Side-chain preferences of a minibinder against a bacterial immunity protein

A phenylalanine on the first helix of the target, an immunity protein from the Klebsiella/Raoultella group, marked a hydrophobic patch bordered by charged residues. The starting design, a 93-residue minibinder, laid helix 1 across this patch, helix 2 beside a nearby arginine, and helix 4 along an adjoining surface of mixed polarity. All structures and binding effects described here were predicted computationally, and none is an experimental finding.

Target sequence: MSDIELERFKTMLREESIDDLLTALAYKMPLHRLDPLIIRGRTEHITNSELIESFDRLYKAGILMTGENGQVVKGPKWVEPEFVKTEKYFPHPR

Starting binder: SEEDEDEPFFTDEMYEKMLELLVEEGVDAADKYYDELMKKNSRLYREPEEELEGKTLEEALEFYKEQAKTKSPKYNEIFSYALSEYYRKKFAQ

In silico complex, binder last:
Amino acid sequence: MSDIELERFKTMLREESIDDLLTALAYKMPLHRLDPLIIRGRTEHITNSELIESFDRLYKAGILMTGENGQVVKGPKWVEPEFVKTEKYFPHPR
Amino acid sequence: SEEDEDEPFFTDEMYEKMLELLVEEGVDAADKYYDELMKKNSRLYREPEEELEGKTLEEALEFYKEQAKTKSPKYNEIFSYALSEYYRKKFAQ
């Protein structure tokens, strides 16, 4: 069971766009903890600049924003990524 | 330590362990493991923040790219995490 779930999570990190990964995950965990998971999860090397540029785009688009305590939260234009809606890797969280 | 300076900070074993914790125990367990790792390298993490103070995001990215030419992989990896935190703080204004 957990080996299958681990492989699905790795596949998600490897295959989904950086924008979609941040949209799905950045409000759930601090960006500096998420960075190593995404960077190490990709087959091709990506730079932190690419990750930060993606984050900047999502902020400017209103998809993510800063909450009352300085944390990342869903912005007014936040939209659930397709891979989450379709439960491509995991069922919807309870 | 010189023996670890040329190694990446976030090894394949650490990546696998963090993923295992995240999937099986949840975000808090993975975050606790990550915090323990960063505690062991607190000198490196704090040093990057000192270099970033006062810089615009554009200046910080240019600094990082130039620094990456001469600094160790471990240092540059930890610096990139500090850069992400610096950027987040700038937008928190």

Each round introduced substitutions into the current lead, the best binder up to that point, and was judged against it.

Round 1. L22F/S84D changed a helix 1 leucine that rested on target F9 and a helix 4 serine that touched target L31 and hydrogen-bonded to target D35 and N48. The variant was predicted to bind worse, and no reliable complex emerged. An aspartate beside target D35 would plausibly be repelled, although the two substitutions were not separated.

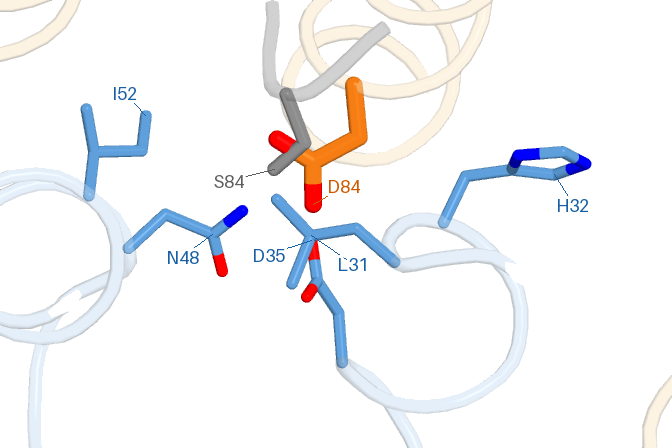
S84D, overlaid on the earlier pose, with the old side chain gray, the new one orange and target residues, including D35 and N48, blue. In every panel, a dashed line is a polar contact in that particular model; a bond that most other predictions lack is treated as absent in the text.

Round 2. In L57F/R88Q, the original helix 3 leucine only grazed target I52, while the helix 4 arginine hydrogen-bonded to the backbone of target G70. The pair was predicted to be beneficial and became the current lead. F57 now packed against target I52, and Q88 met target P30 and bonded to the backbone of target L31. Binder L61 and K65 also engaged target E53, suggesting that helix 3 had been drawn into the interface.

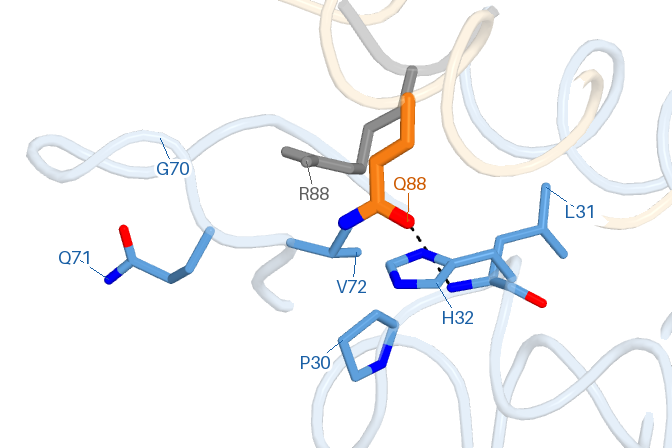
R88Q with target P30, L31 and G70.

Round 3. P8V/E16R replaced a loop proline at the fringe of target R40 and a helix 1 glutamate salt-bridged to target K10. Predicted binding was worse. The binder could not be placed with confidence, perhaps because the charge reversal turned attraction to that lysine into repulsion.

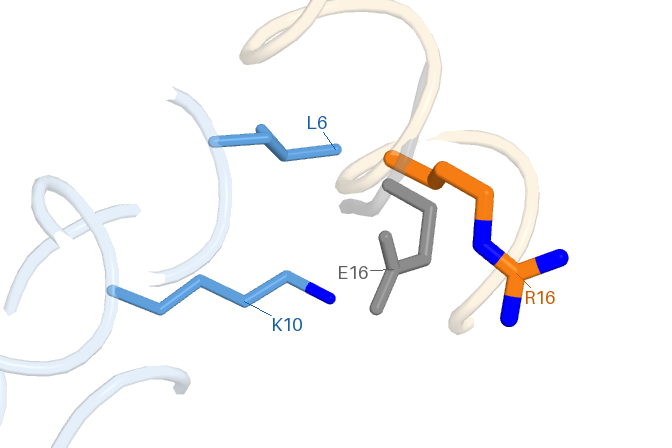
E16R, overlaid on the earlier pose, with target L6 and K10.

Round 4. V23L/Y81W enlarged a helix 1 valine nestled among target M1, E5, L6 and F9, and a helix 4 tyrosine lying on target D35 and P36. The combination was predicted to be deleterious. Its binding geometry was uncertain; either larger side chain may have crowded its site.

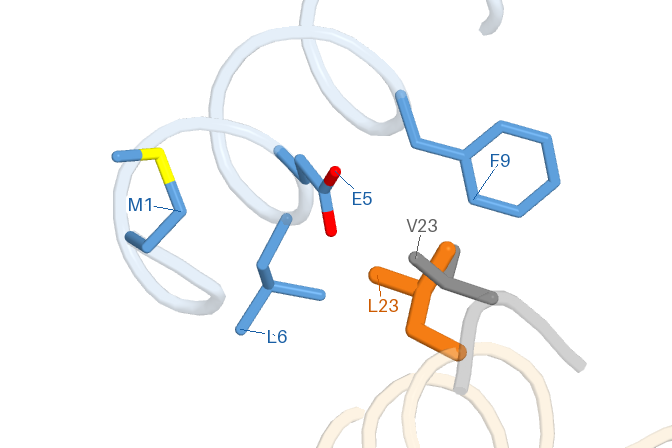
V23L with target M1, E5, L6 and F9.

Round 5. E24N/Y87V altered a helix 1 glutamate touching target M1 and a helix 4 tyrosine that lay against target F55 and hydrogen-bonded to target D56. This design was predicted to bind far better and became the current lead. N24 only brushed target S2, whereas V87 sat against target I52 and F55. Binder L61, F91 and A92 gained contacts, so the compact valine may have let helices 3 and 4 settle closer, though its effect was not isolated.

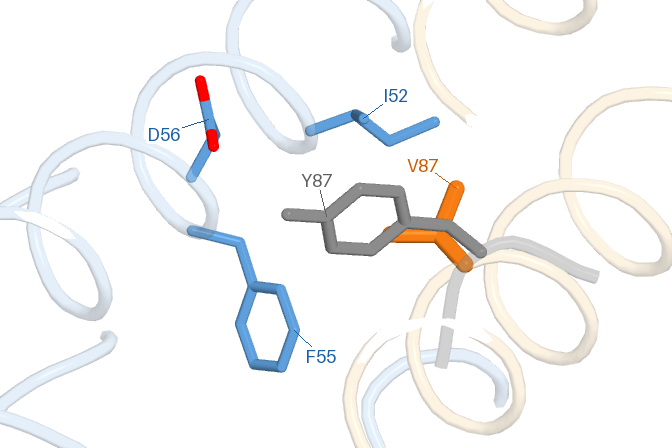
Y87V with target I52, F55 and D56.

Round 6. Both halves of D12N/V23A fell in helix 1, where D12 formed a salt bridge with target R40 and V23 contacted target E5, L6 and F9. The prediction was for far worse binding. N12 lost the bridge, and A23 touched target M1 instead. Alanine was probably too small to cover the hydrophobic patch.

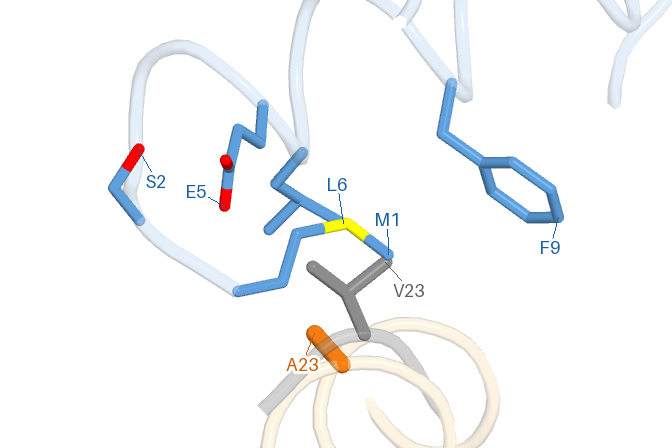
V23A with target M1, E5, L6 and F9.

Round 7. D12K/V27I reversed the charge facing target R40 and lengthened a helix 2 valine that had no persistent target contact. The result was predicted to be neutral, and neither substitution was kept. K12 made no lasting contact, while I27 reached target K28 and M29. Either the salt bridge mattered little or the new packing offset its loss.

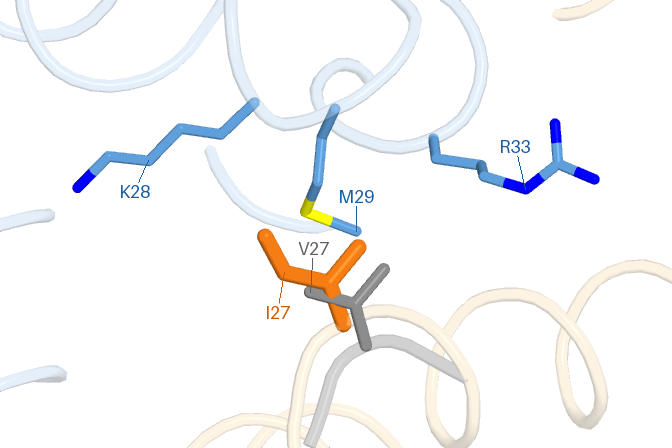
V27I with target K28, M29 and R33.

Round 8. D12S/L19K exchanged the same aspartate and a helix 1 leucine enclosed by target L6, F9, K10 and L37. It was predicted to be strongly deleterious, with no dependable model of the complex. Since position 12 had tolerated lysine, the likelier cause was a positive charge buried in a hydrophobic pocket beside target K10.

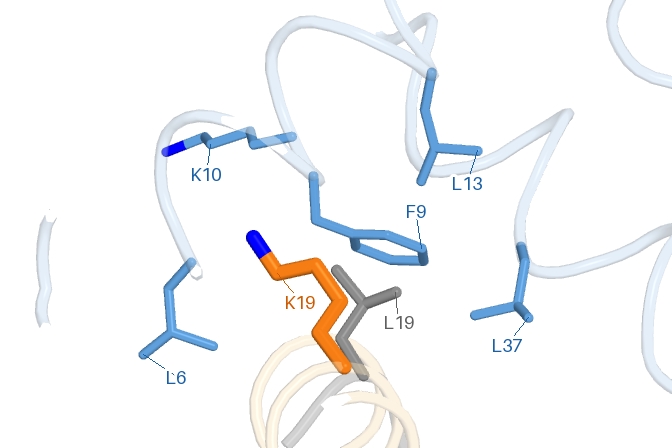
L19K with target L6, F9, K10 and L37.

Round 9. L19S/E85L changed that leucine together with a helix 4 glutamate resting on target H32. The variant was predicted to bind far worse. L85 still met the histidine, but S19 retained only target F9, pointing to an underfilled pocket.

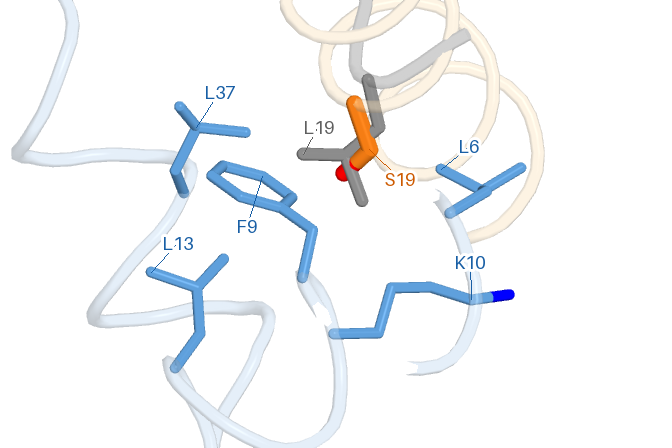
L19S with target L6, F9, K10 and L37.

Round 10. Y64W/S84T involved a helix 3 tyrosine that hydrogen-bonded to target N48 and touched target S49, and the serine bonded to target D35. A large loss of binding was predicted. W64 lacked the hydrogen bond, while T84 kept its own and added packing against target D35 and I52. The lost hydroxyl or crowding by the threonine methyl group could have been responsible.

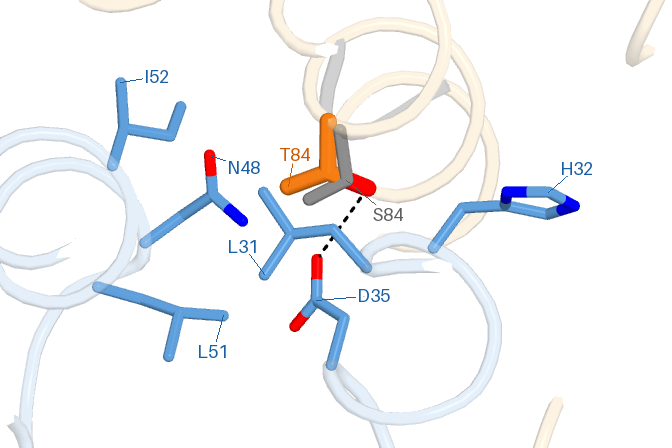
S84T with target L31, H32, D35 and I52.

Round 11. E85Q/Q88L modified helix 4, where E85 touched target H32 and Q88 bonded to the backbone of target L31 while lying against target F55 and V72. The pair was predicted to be highly deleterious. Q85 scarcely reached the histidine, and L88 contacted only target P30. A leucine side chain cannot hydrogen-bond to the backbone, which probably contributed.

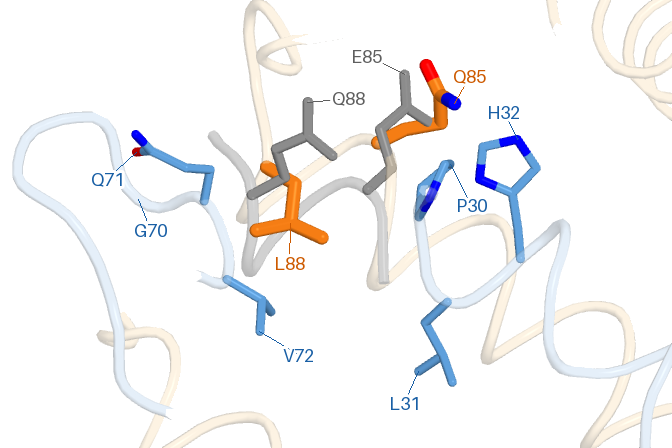
E85Q/Q88L with target P30, L31, H32 and V72, the old binder superimposed on the new pose.

Round 12. F10V/A92I replaced a loop phenylalanine lying on target P36 and a helix 4 alanine next to target G70. Modelled binding was far worse. V10 preserved a backbone hydrogen bond to target R40 but left the proline, and I92 stayed against the glycine. Loss of the ring may have been costly, or the isoleucine may have displaced helix 4, since binder V87 parted from target F55.

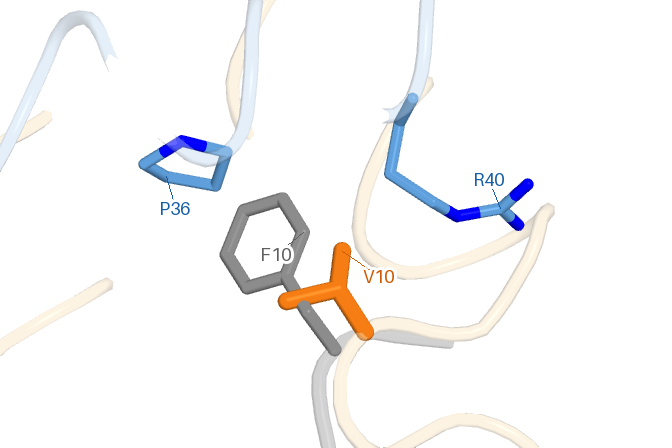
F10V with target P36 and R40.

Round 13. Y15G/L19A shortened neighbours on helix 1, the tyrosine covering target L37, R40 and G41 and the leucine beside target F9. The design was predicted to bind far worse. G15 hardly met the target, and A19 kept only the phenylalanine. Lost hydrophobic burial was the likely reason, and glycine may also have destabilized the helix.

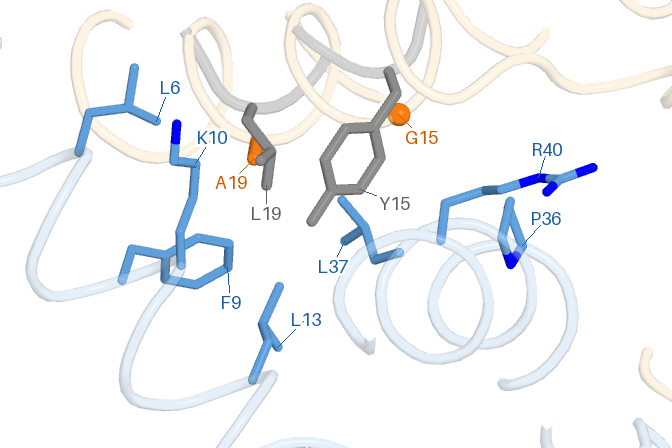
Y15G/L19A with target F9, L37 and R40.

Round 14. M18Y/D31A changed a helix 1 methionine touching target L37 and a helix 2 aspartate salt-bridged to target R33. Predicted to be strongly beneficial, it became the current lead. Y18 kept the leucine contact and added a hydrogen bond to the backbone of target R33, against which A31 still packed. The added bond and the helix-favoring alanine may both have helped, while binder D35 still paired with the arginine.

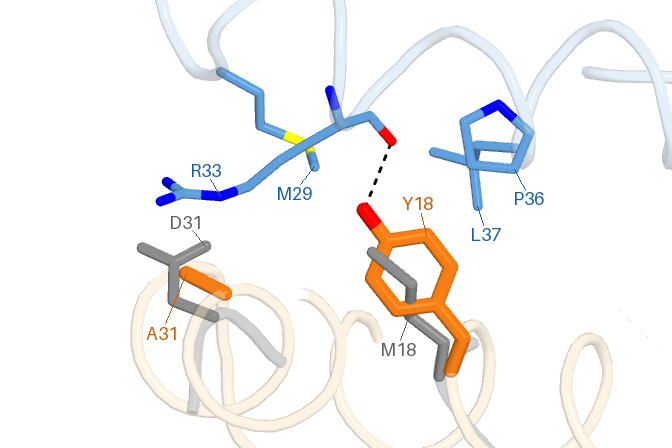
M18Y/D31A with target R33, P36 and L37.

Round 15. S80N/L83T altered helix 4 residues that lay against target N48 and I52, respectively. Far worse binding was predicted. N80 extended to target D35, and T83 moved from the isoleucine to target N48. Binder F57 also left target I52, and binder Y34 left target H32, suggesting a wider shift in seating.

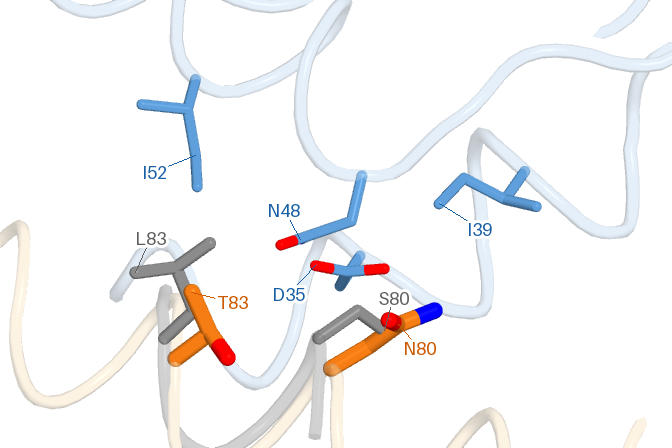
S80N/L83T with target D35, N48 and I52.

Round 16. E36S/S80N combined the same substitution beside target N48 with one at a helix 2 glutamate lacking stable target contact. This was predicted to be strongly deleterious. N80 remained against target N48, but binder Y34 again lost target H32. The recurrence implicated the asparagine, perhaps too large for such a close approach.

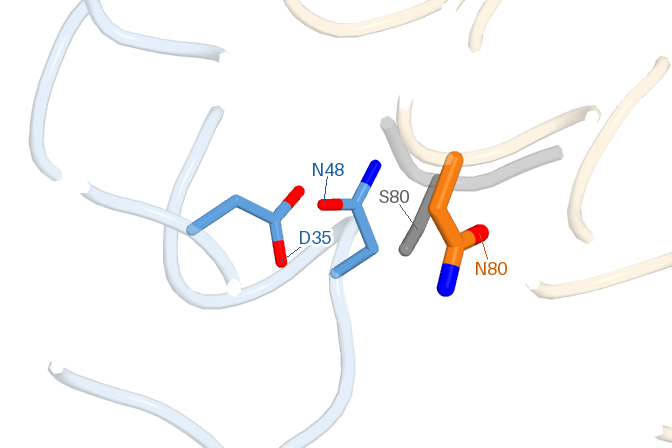
S80N with target D35 and N48.

Round 17. Y15F/E58D removed the hydroxyl from a tyrosine bonded to the backbone of target L37 and shortened a helix 3 glutamate with no consistent target partner. Predicted binding was essentially unchanged, and the current lead was retained. F15 covered target L37, R40 and G41, so the ring appeared to matter more than the hydrogen bond.

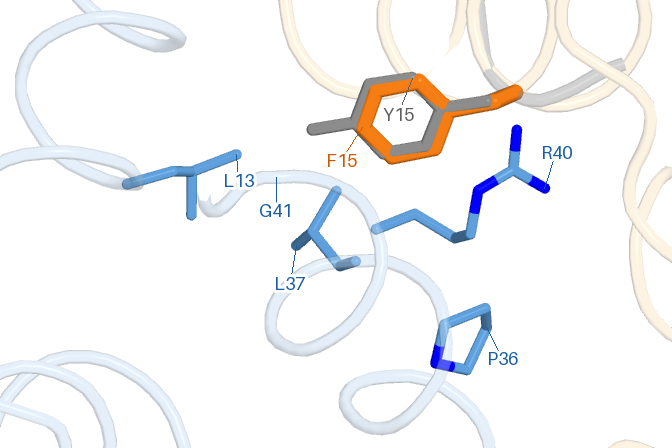
Y15F with target L37, R40 and G41.

Round 18. Y15F/S84N paired that substitution with one at the serine touching target L31 and H32 and bonded to target D35. The variant was predicted to bind worse. N84 gained a hydrogen bond to target N48, yet binder Y34 lost target H32. Because Y15F had appeared tolerated, the extra bulk at position 84 was the probable cause.

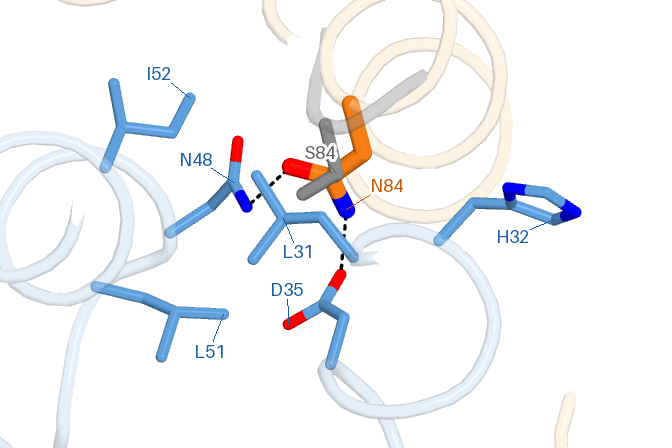
S84N with target L31, H32, D35 and N48.

The best design overall came from round 14. It carried M18Y/E24N/D31A/L57F/Y87V/R88Q, gave a confidently modelled interface and was predicted to bind far better than the starting binder.

Final binder: SEEDEDEPFFTDEMYEKYLELLVNEGVDAAAKYYDELMKKNSRLYREPEEELEGKTFEEALEFYKEQAKTKSPKYNEIFSYALSEYVQKKFAQ

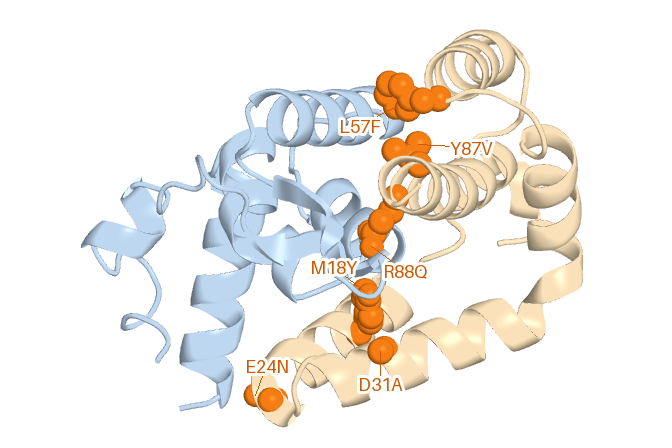
The final complex, with the target pale blue, the binder pale orange and side chains differing from the start as orange spheres.

Taken together, the predictions favored hydrophobic cover over target L6, F9, P36 and L37: leucine at binder position 19, valine at 23 and aromatic rings at 10, 15 and 18. On the adjoining surface they favored phenylalanine at 57 and a compact valine at 87 against target I52, with glutamine at 88 to hydrogen-bond to the target backbone. Small serines were preferred at 80 and 84, where helix 4 passed close to target D35 and N48. Since substitutions came in pairs, these individual preferences remained inferences.

The salt bridges from binder positions 12 and 31 appeared replaceable, whereas an acidic residue at 16, facing target K10, seemed worth keeping. The predictions argued most consistently against small or charged side chains at 19 and larger ones at 80 or 84, even where the larger residue made additional contacts.